Client: The target is a phosphohistidine phosphatase from Planctomycetota: MDQEGHSSMSKQLLILRHAKSDHGDRTLSDHDRPLNARGREAAGTMGQFMKKQGLEPDLALCSSAVRTTETLSLLAQAGGMHPKTEFQDLLYLASATAMLELISTRAQREEQVLLVGHNPGSEDLLHVLGLGMHEMPTCTLAQVELEIDDWVLATGSVQARLLNLWLVKSLPEI

My starting nanobody, numbered sequentially, is: QVQLQESGGGLVQAGGSLRLSCAASGSISSILAAGWYRQAPGKQREFVAISIFGTTSYAGSVKGRFTISRDNAKNTVYLQMNSLEPEDTAVYYCNVITIDGTYWGQGTQVTVSA

Co-folded model of the target and the binder:
């Protein structure tokens, strides 16, 4: 395997915690809470940032909650992205283990997979992958490299590196 | 400023079909995603189907039986429901996400009798 554009033993996992939600409408269940205005702006900002970084996921796996769906929709619009997208009730408030299992069964030939989910599962996923304990405020994007050549291997003992952790409020100027 | 009007619900026998419609009106900016959710009595609202980025996604329980589609010229989202079972009985809600916000319809009752 040469180094020119070929990391035959690696895949990239992008982990995004949904943007800030609105708690003002008490008639809504947690599942149905939308983003607030600052959250919508943050999702757009992160999408533009991802475009500037050249981060264009091949597949998005998204929790079916309104706030995760809205985060993905606004981020993709702002970044000009059109990933293949799957929405999963199983990702709603999912554990790190559930996230990895879903990734291993749903991702196939994609090189870069975006997971849009919730805490503590998003933070726990970094810990489970051996990357340490990191806080992920709303709309935080983690870029993880997994030393695997097939997503079915994403469960269990995998070698991973945290390439970047971007908090939306601390992004480099774009 | 988006108003959603659902229609097409009703009573149907098991094995039957219904087509739900959701018409969006008002100050309609870019529609980023449109979908259907449902809520049975005593249960949480659950995902059914969504259309986003020119693709579709379905809950496992309805895949192969339900089809979501959009008519962008009419700002309308459809849910074709085939091979209905009593477990599909629920209030079905349309959801639309625009650049400006997220909107829900009032819901339409679907009742599938044995």
């Amino acid at each position: 395997m040469d180094q020119e554009g070929h990391s035959s033993m690696s895949k990239q996992l992008l982990i995004l915690r949904h943007a800030k939600s609105d708690h003002g409408d008490r008639t809504l269940s947690d599942h149905d809470r939308p983003l607030n205005a600052r959250g919508r702006e943050a999702a757009g900002t992160m999408g533009q940032f991802m475009k500037k970084q050249g981060l264009e996921p091949d597949l998005a796996l998204c929790s079916s909650a309104v706030r995760t769906t809205e985060t993905l929709s606004l981020l993709a619009q702002a970044g000009g992205m059109h990933p293949k997208t799957e929405f999963q009730d199983l990702l709603y408030l999912a554990s790190a283990t559930a996230m990895l299992e879903l990734i291993s069964t749903r991702a196939q030939r994609e090189e870069q997979v975006l997971l849009v989910g919730h805490n503590p599962g998003s933070e726990d996923l970094l810990h489970v992958l051996g990357l340490g304990m990191h806080e992920m405020p709303t709309c935080t994007l983690a870029q993880v490299e997994l030393e695997i050549d097939d997503w079915v291997l994403a469960t269990g003992s995998v070698q991973a590196r945290l390439l970047n952790l971007w908090l939306v409020k601390s992004l480099p100027e774009i | 400023q988006v108003q959603l009007q659902e229609s097409g619900g009703g009573l149907v026998q098991a094995g039957g079909s219904l087509r739900l419609s959701c018409a969006a009106s008002g100050s309609i900016s870019s529609i980023l995603a449109a979908g259907w959710y449902r809520q049975a009595p005593g249960k949480q609202r659950e995902f059914v189907a969504i259309s986003i980025f020119g693709t579709t996604s379905y809950a496992g329980s309805v895949k192969g039986r339900f089809t979501i589609s959009r008519d962008n010229a009419k700002n309308t989202v459809y849910l074709q429901m085939n091979s209905l079972e009593p477990e599909d009985t629920a209030v079905y809600y349309c959801n639309v996400i625009t650049i400006d916000g997220t909107y829900w319809g009032q819901g339409t009752q679907v009742t599938v009798s044995a």

Where does it sit?

Consultant: Its CDRs cover the target's helix from V66 to Q77 and the strand around F87, while its framework meets target H31, D32 and S64. All structures and effects here are a model's predictions, plausible but unverified by experiment.

Client: Take these binder replacements: L to P at position 32, I to K at 52 and F to Y at 53. L32 touches target S73, L74 and Q77; I52 touches S73, T85 and F87; F53 touches L72, A76, H82 and P83.

Consultant: Predicted affinity falls sharply, and no reliable pose emerges. Proline may distort CDR1, or lysine may bury a charge.

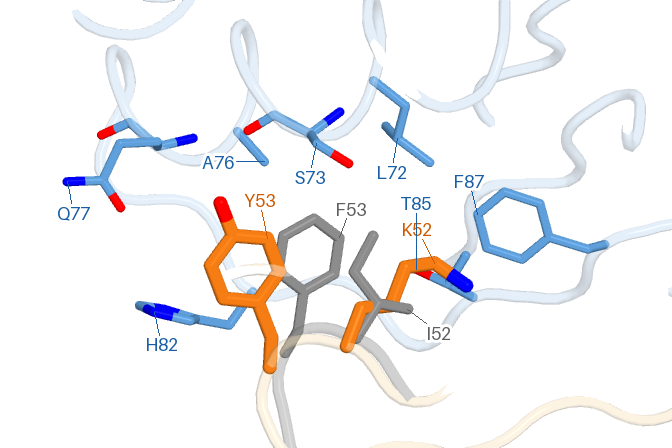
F to Y at 53 and I to K at 52, laid onto the earlier pose by target S73, H82 and F87, with old side chains gray, new ones orange and target residues blue. Here and below, any dashes link polar atoms that lie close in one sampled model; the description keeps to bonds found in a majority of the models.

Client: What about L to T at position 32, with I to V at 99, which grazes target R40, L74 and Q77?

Consultant: That is predicted to weaken binding. Binder T32 hydrogen-bonds to target S73 but leaves L74, while V99 stays peripheral. Lost hydrophobic contact may outweigh the new bond.

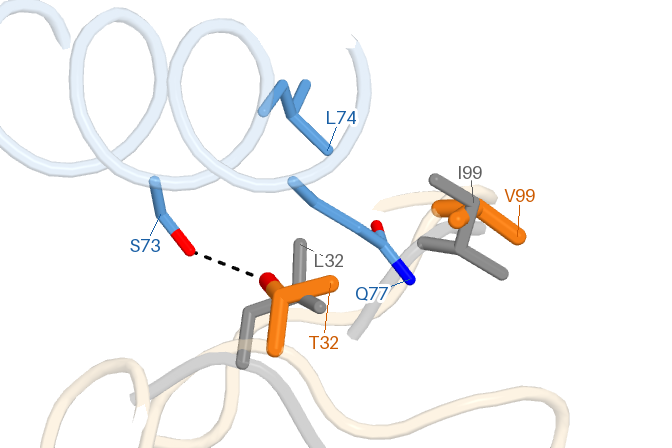
L to T at 32 and I to V at 99, beside target S73, L74 and Q77.

Client: Next, I to M at position 50, S to G at 57 and T to S at 102. I50 rests on target F87, S57 bonds to its backbone, and T102 touches V66 and bonds to E70.

Consultant: The variant is predicted to be harmless. Methionine keeps the F87 contact. Both hydrogen bonds go, perhaps offset by a new one between binder D100 and target R40.

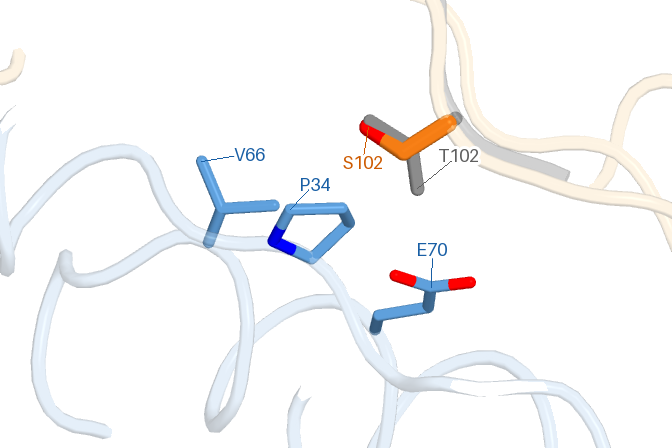
T to S at 102, near target P34, V66 and E70.

Client: And I to F at position 52, with T to D at 55, which brushes target T85?

Consultant: The modelled interaction gets stronger, making this the current lead. Binder F52 retains isoleucine's contacts and adds target L72, while D55 hardly touches anything. The ring plausibly fills the space between helix and strand, though its effect isn't isolated.

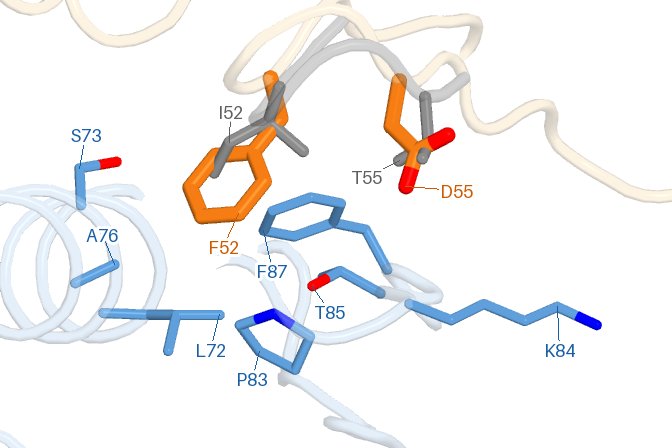
I to F at 52 and T to D at 55, by target L72, S73, T85 and F87.

Client: From there, consider L to E at position 32, F to I at 53 and D to Q at 100. L32 lies along the target helix, F53 now touches A76, Q77 and H82, and D100 skims R40.

Consultant: This is predicted to be very harmful, leaving no dependable pose. A charge beside target L74 and the missing ring are both possible causes.

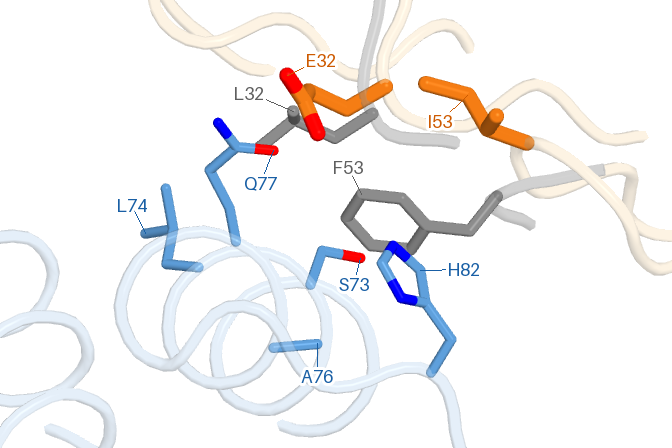
F to I at 53 and L to E at 32, laid onto the earlier pose near target L74, Q77 and H82.

Client: How about F to L at position 52, T to Q at 98 and I to M at 99? F52 spans helix and strand; the other two make backbone hydrogen bonds with target R40.

Consultant: Predicted affinity holds steady. Leucine reaches the same target residues, suggesting that aromaticity is optional. The R40 bonds disappear, while binder M99 settles against target L74.

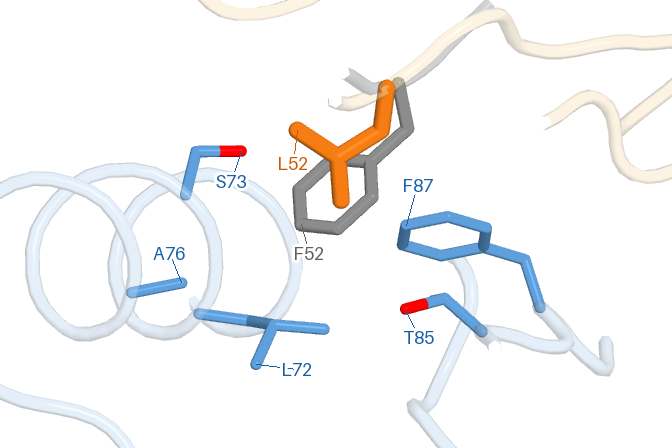
F to L at 52, among target L72, S73, T85 and F87.

Client: Suppose S to G at position 57 and T to P at 98, which bond to target F87 and R40 respectively?

Consultant: The modelled interaction gets much weaker. Neither new residue keeps a stable contact. Glycine was tolerated in an earlier combination, so I suspect proline, which restricts the CDR3 backbone.

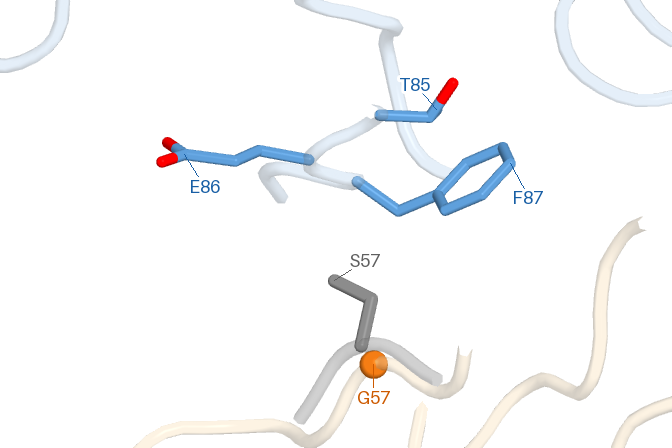
S to G at 57, beside target T85, E86 and F87.

Client: What of T to I at position 56, which has no lasting target contact?

Consultant: It is predicted to be harmless. Isoleucine makes no lasting contact either, which probably explains the indifference.

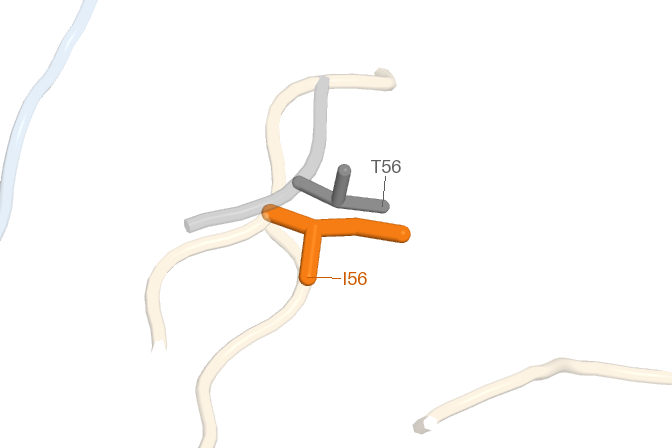
T to I at 56, with no target residue close enough to draw.

Client: Now F to W at position 53, I to Q at 97 and T to Y at 102. F53 meets target A76, Q77 and H82; I97 covers T69 and E70; T102 touches P34 and bonds to E70.

Consultant: Predicted affinity drops steeply. Binder W53 loses target A76, Q97 gives up T69 while bonding to E70 and S73, and Y102 lies on V66 and E70. The larger rings may crowd the interface, or the polar bonds may poorly replace isoleucine's packing.

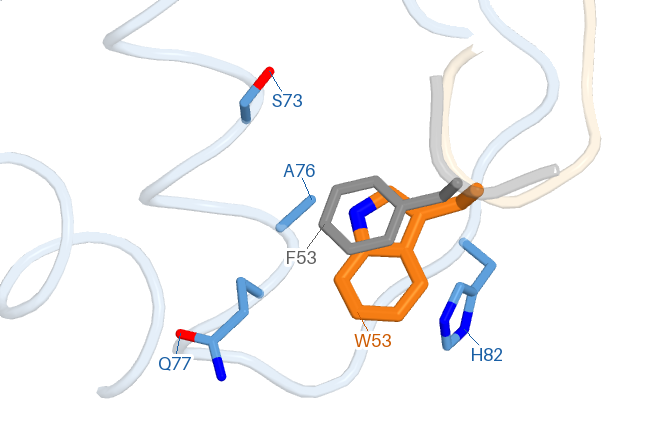
F to W at 53, near target A76, Q77 and H82.

Client: And just I to T at position 50, against target F87?

Consultant: That is predicted to be harmful. Threonine still touches F87, but binder F53 loses target A76 and Q77. A smaller, polar side chain probably covers F87 less well than isoleucine or methionine.

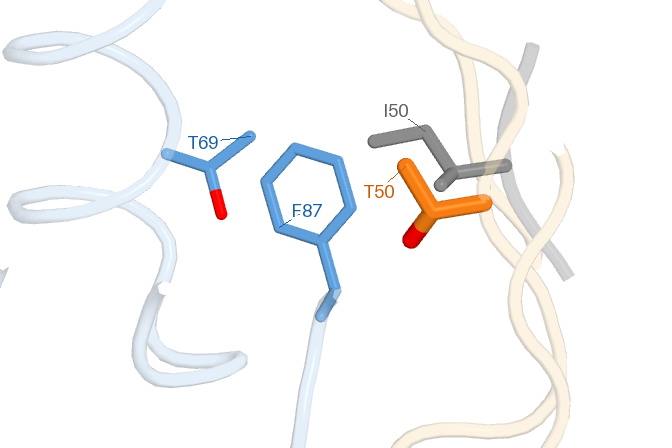
I to T at 50, near target T69 and F87.

Client: What about A to L at position 33, where alanine scarcely reaches target S73?

Consultant: Predicted affinity rises, and this becomes the current lead. Leucine extends to target F87, likely burying more of its ring. That apparently outweighs binder L32 losing target L74, and F53 losing A76 and Q77.

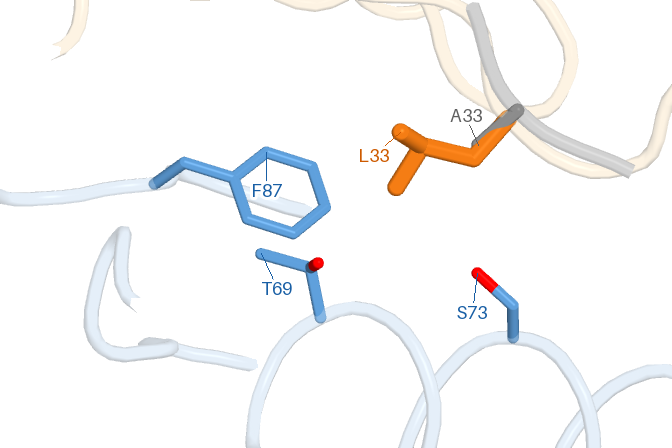
A to L at 33, by target T69, S73 and F87.

Client: Then F to M at position 52, F to T at 53 and T to L at 102? F52 bridges helix and strand, F53 touches target H82, and T102 meets P34 and E70.

Consultant: They are predicted to weaken binding greatly. The nanobody docks differently: M52 moves to target L28, D32 and V66, T53 barely reaches D32, and L102 takes over L72, S73 and F87. Removing both CDR2 rings may undo the original anchoring.

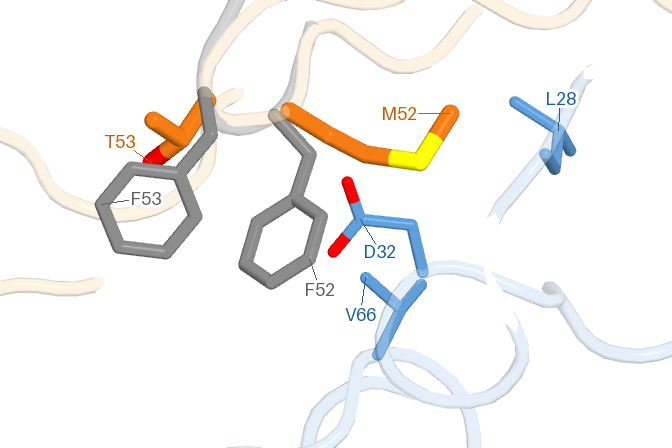
F to M at 52 and F to T at 53, with the old binder laid onto the new pose near target L28, D32 and V66.

Client: Consider S to D at position 57, T to I at 98 and G to N at 101. S57 touches and bonds to target F87, T98's backbone bonds to R40, and G101 grazes R40 and E70.

Consultant: The modelled interaction stays about as strong. Binder D57 preserves serine's contacts, I98 loses the R40 bond, and N101 remains marginal. Small gains and losses elsewhere may cancel.

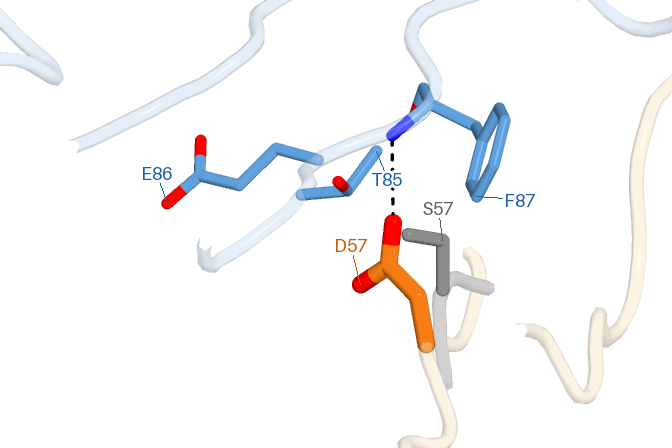
S to D at 57, alongside target T85, E86 and F87.

Client: How about L to V at position 32, F to N at 52 and I to T at 97? L32 touches target S73 and Q77, F52 covers L72, S73, T85 and F87, and I97 covers T69 and E70.

Consultant: Together they are predicted to be severely harmful. Binder V32 trades target Q77 for L74, N52 only brushes S73, and T97 bonds to E70 but leaves T69. Binder L33 also loses F87, so the hydrophobic cluster seems to come apart.

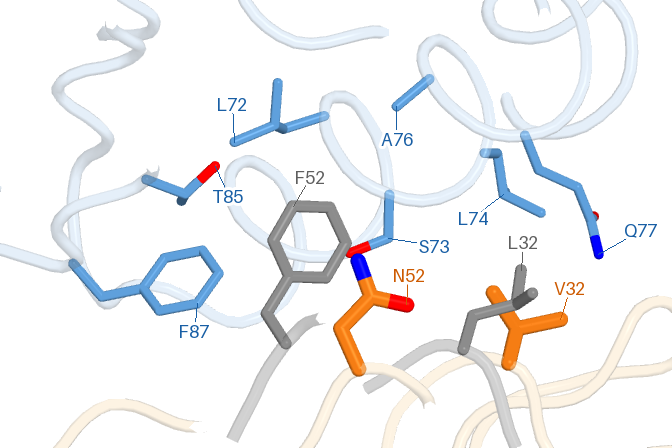
F to N at 52 and L to V at 32, near target L72, S73, Q77 and F87.

Client: And L to F at position 32, T to V at 98 and T to A at 102? L32 meets target S73 and Q77, T98 bonds to R40, and T102 touches P34 and bonds to E70.

Consultant: This variant is predicted to strengthen binding and becomes the current lead. Binder F32 lies against target L74 and Q77, while V98 and A102 lose their hydrogen bonds and barely make contact. Binder Q44 also reaches target Y92. Better helix coverage may help, but no single replacement can be credited.

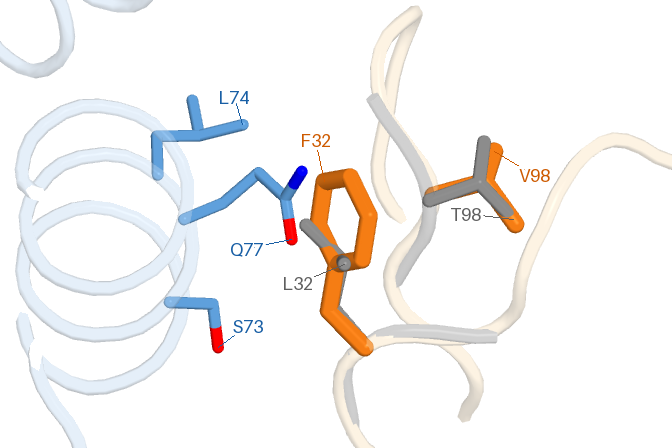
L to F at 32 and T to V at 98, beside target S73, L74 and Q77.

Client: Which design is best overall?

Consultant: That last variant, predicted to bind far better than the start. It carries F32, L33, F52, D55, V98 and A102: QVQLQESGGGLVQAGGSLRLSCAASGSISSIFLAGWYRQAPGKQREFVAISFFGDTSYAGSVKGRFTISRDNAKNTVYLQMNSLEPEDTAVYYCNVIVIDGAYWGQGTQVTVSA

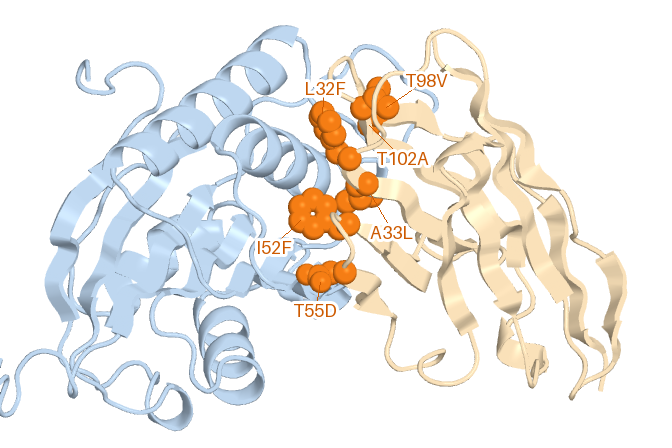
The final complex, with target pale blue, binder pale orange and side chains that differ from the start as orange spheres.

Client: So what does this target want?

Consultant: The predictions favor hydrophobic packing around target F87 and the adjacent helix. On the binder, that means leucine at 33, isoleucine or perhaps methionine at 50, and phenylalanine or leucine at 52. They also favor phenylalanine at 32 against target L74 and Q77, phenylalanine at 53 against H82, and isoleucine at 97 over T69 and E70.

Binder framework residues Y37, F47 and W104 support the interface, as does R45's salt bridge to target D32, though none is varied here. Serine or aspartate at 57 can bond to the F87 backbone, and small residues suit 102.

The predictions argue against threonine at 50. Less certainly, because these come in combinations, they disfavor polar or charged residues at 32, 52 and 97, replacing F53, bulk at 102, and proline at 32 or 98.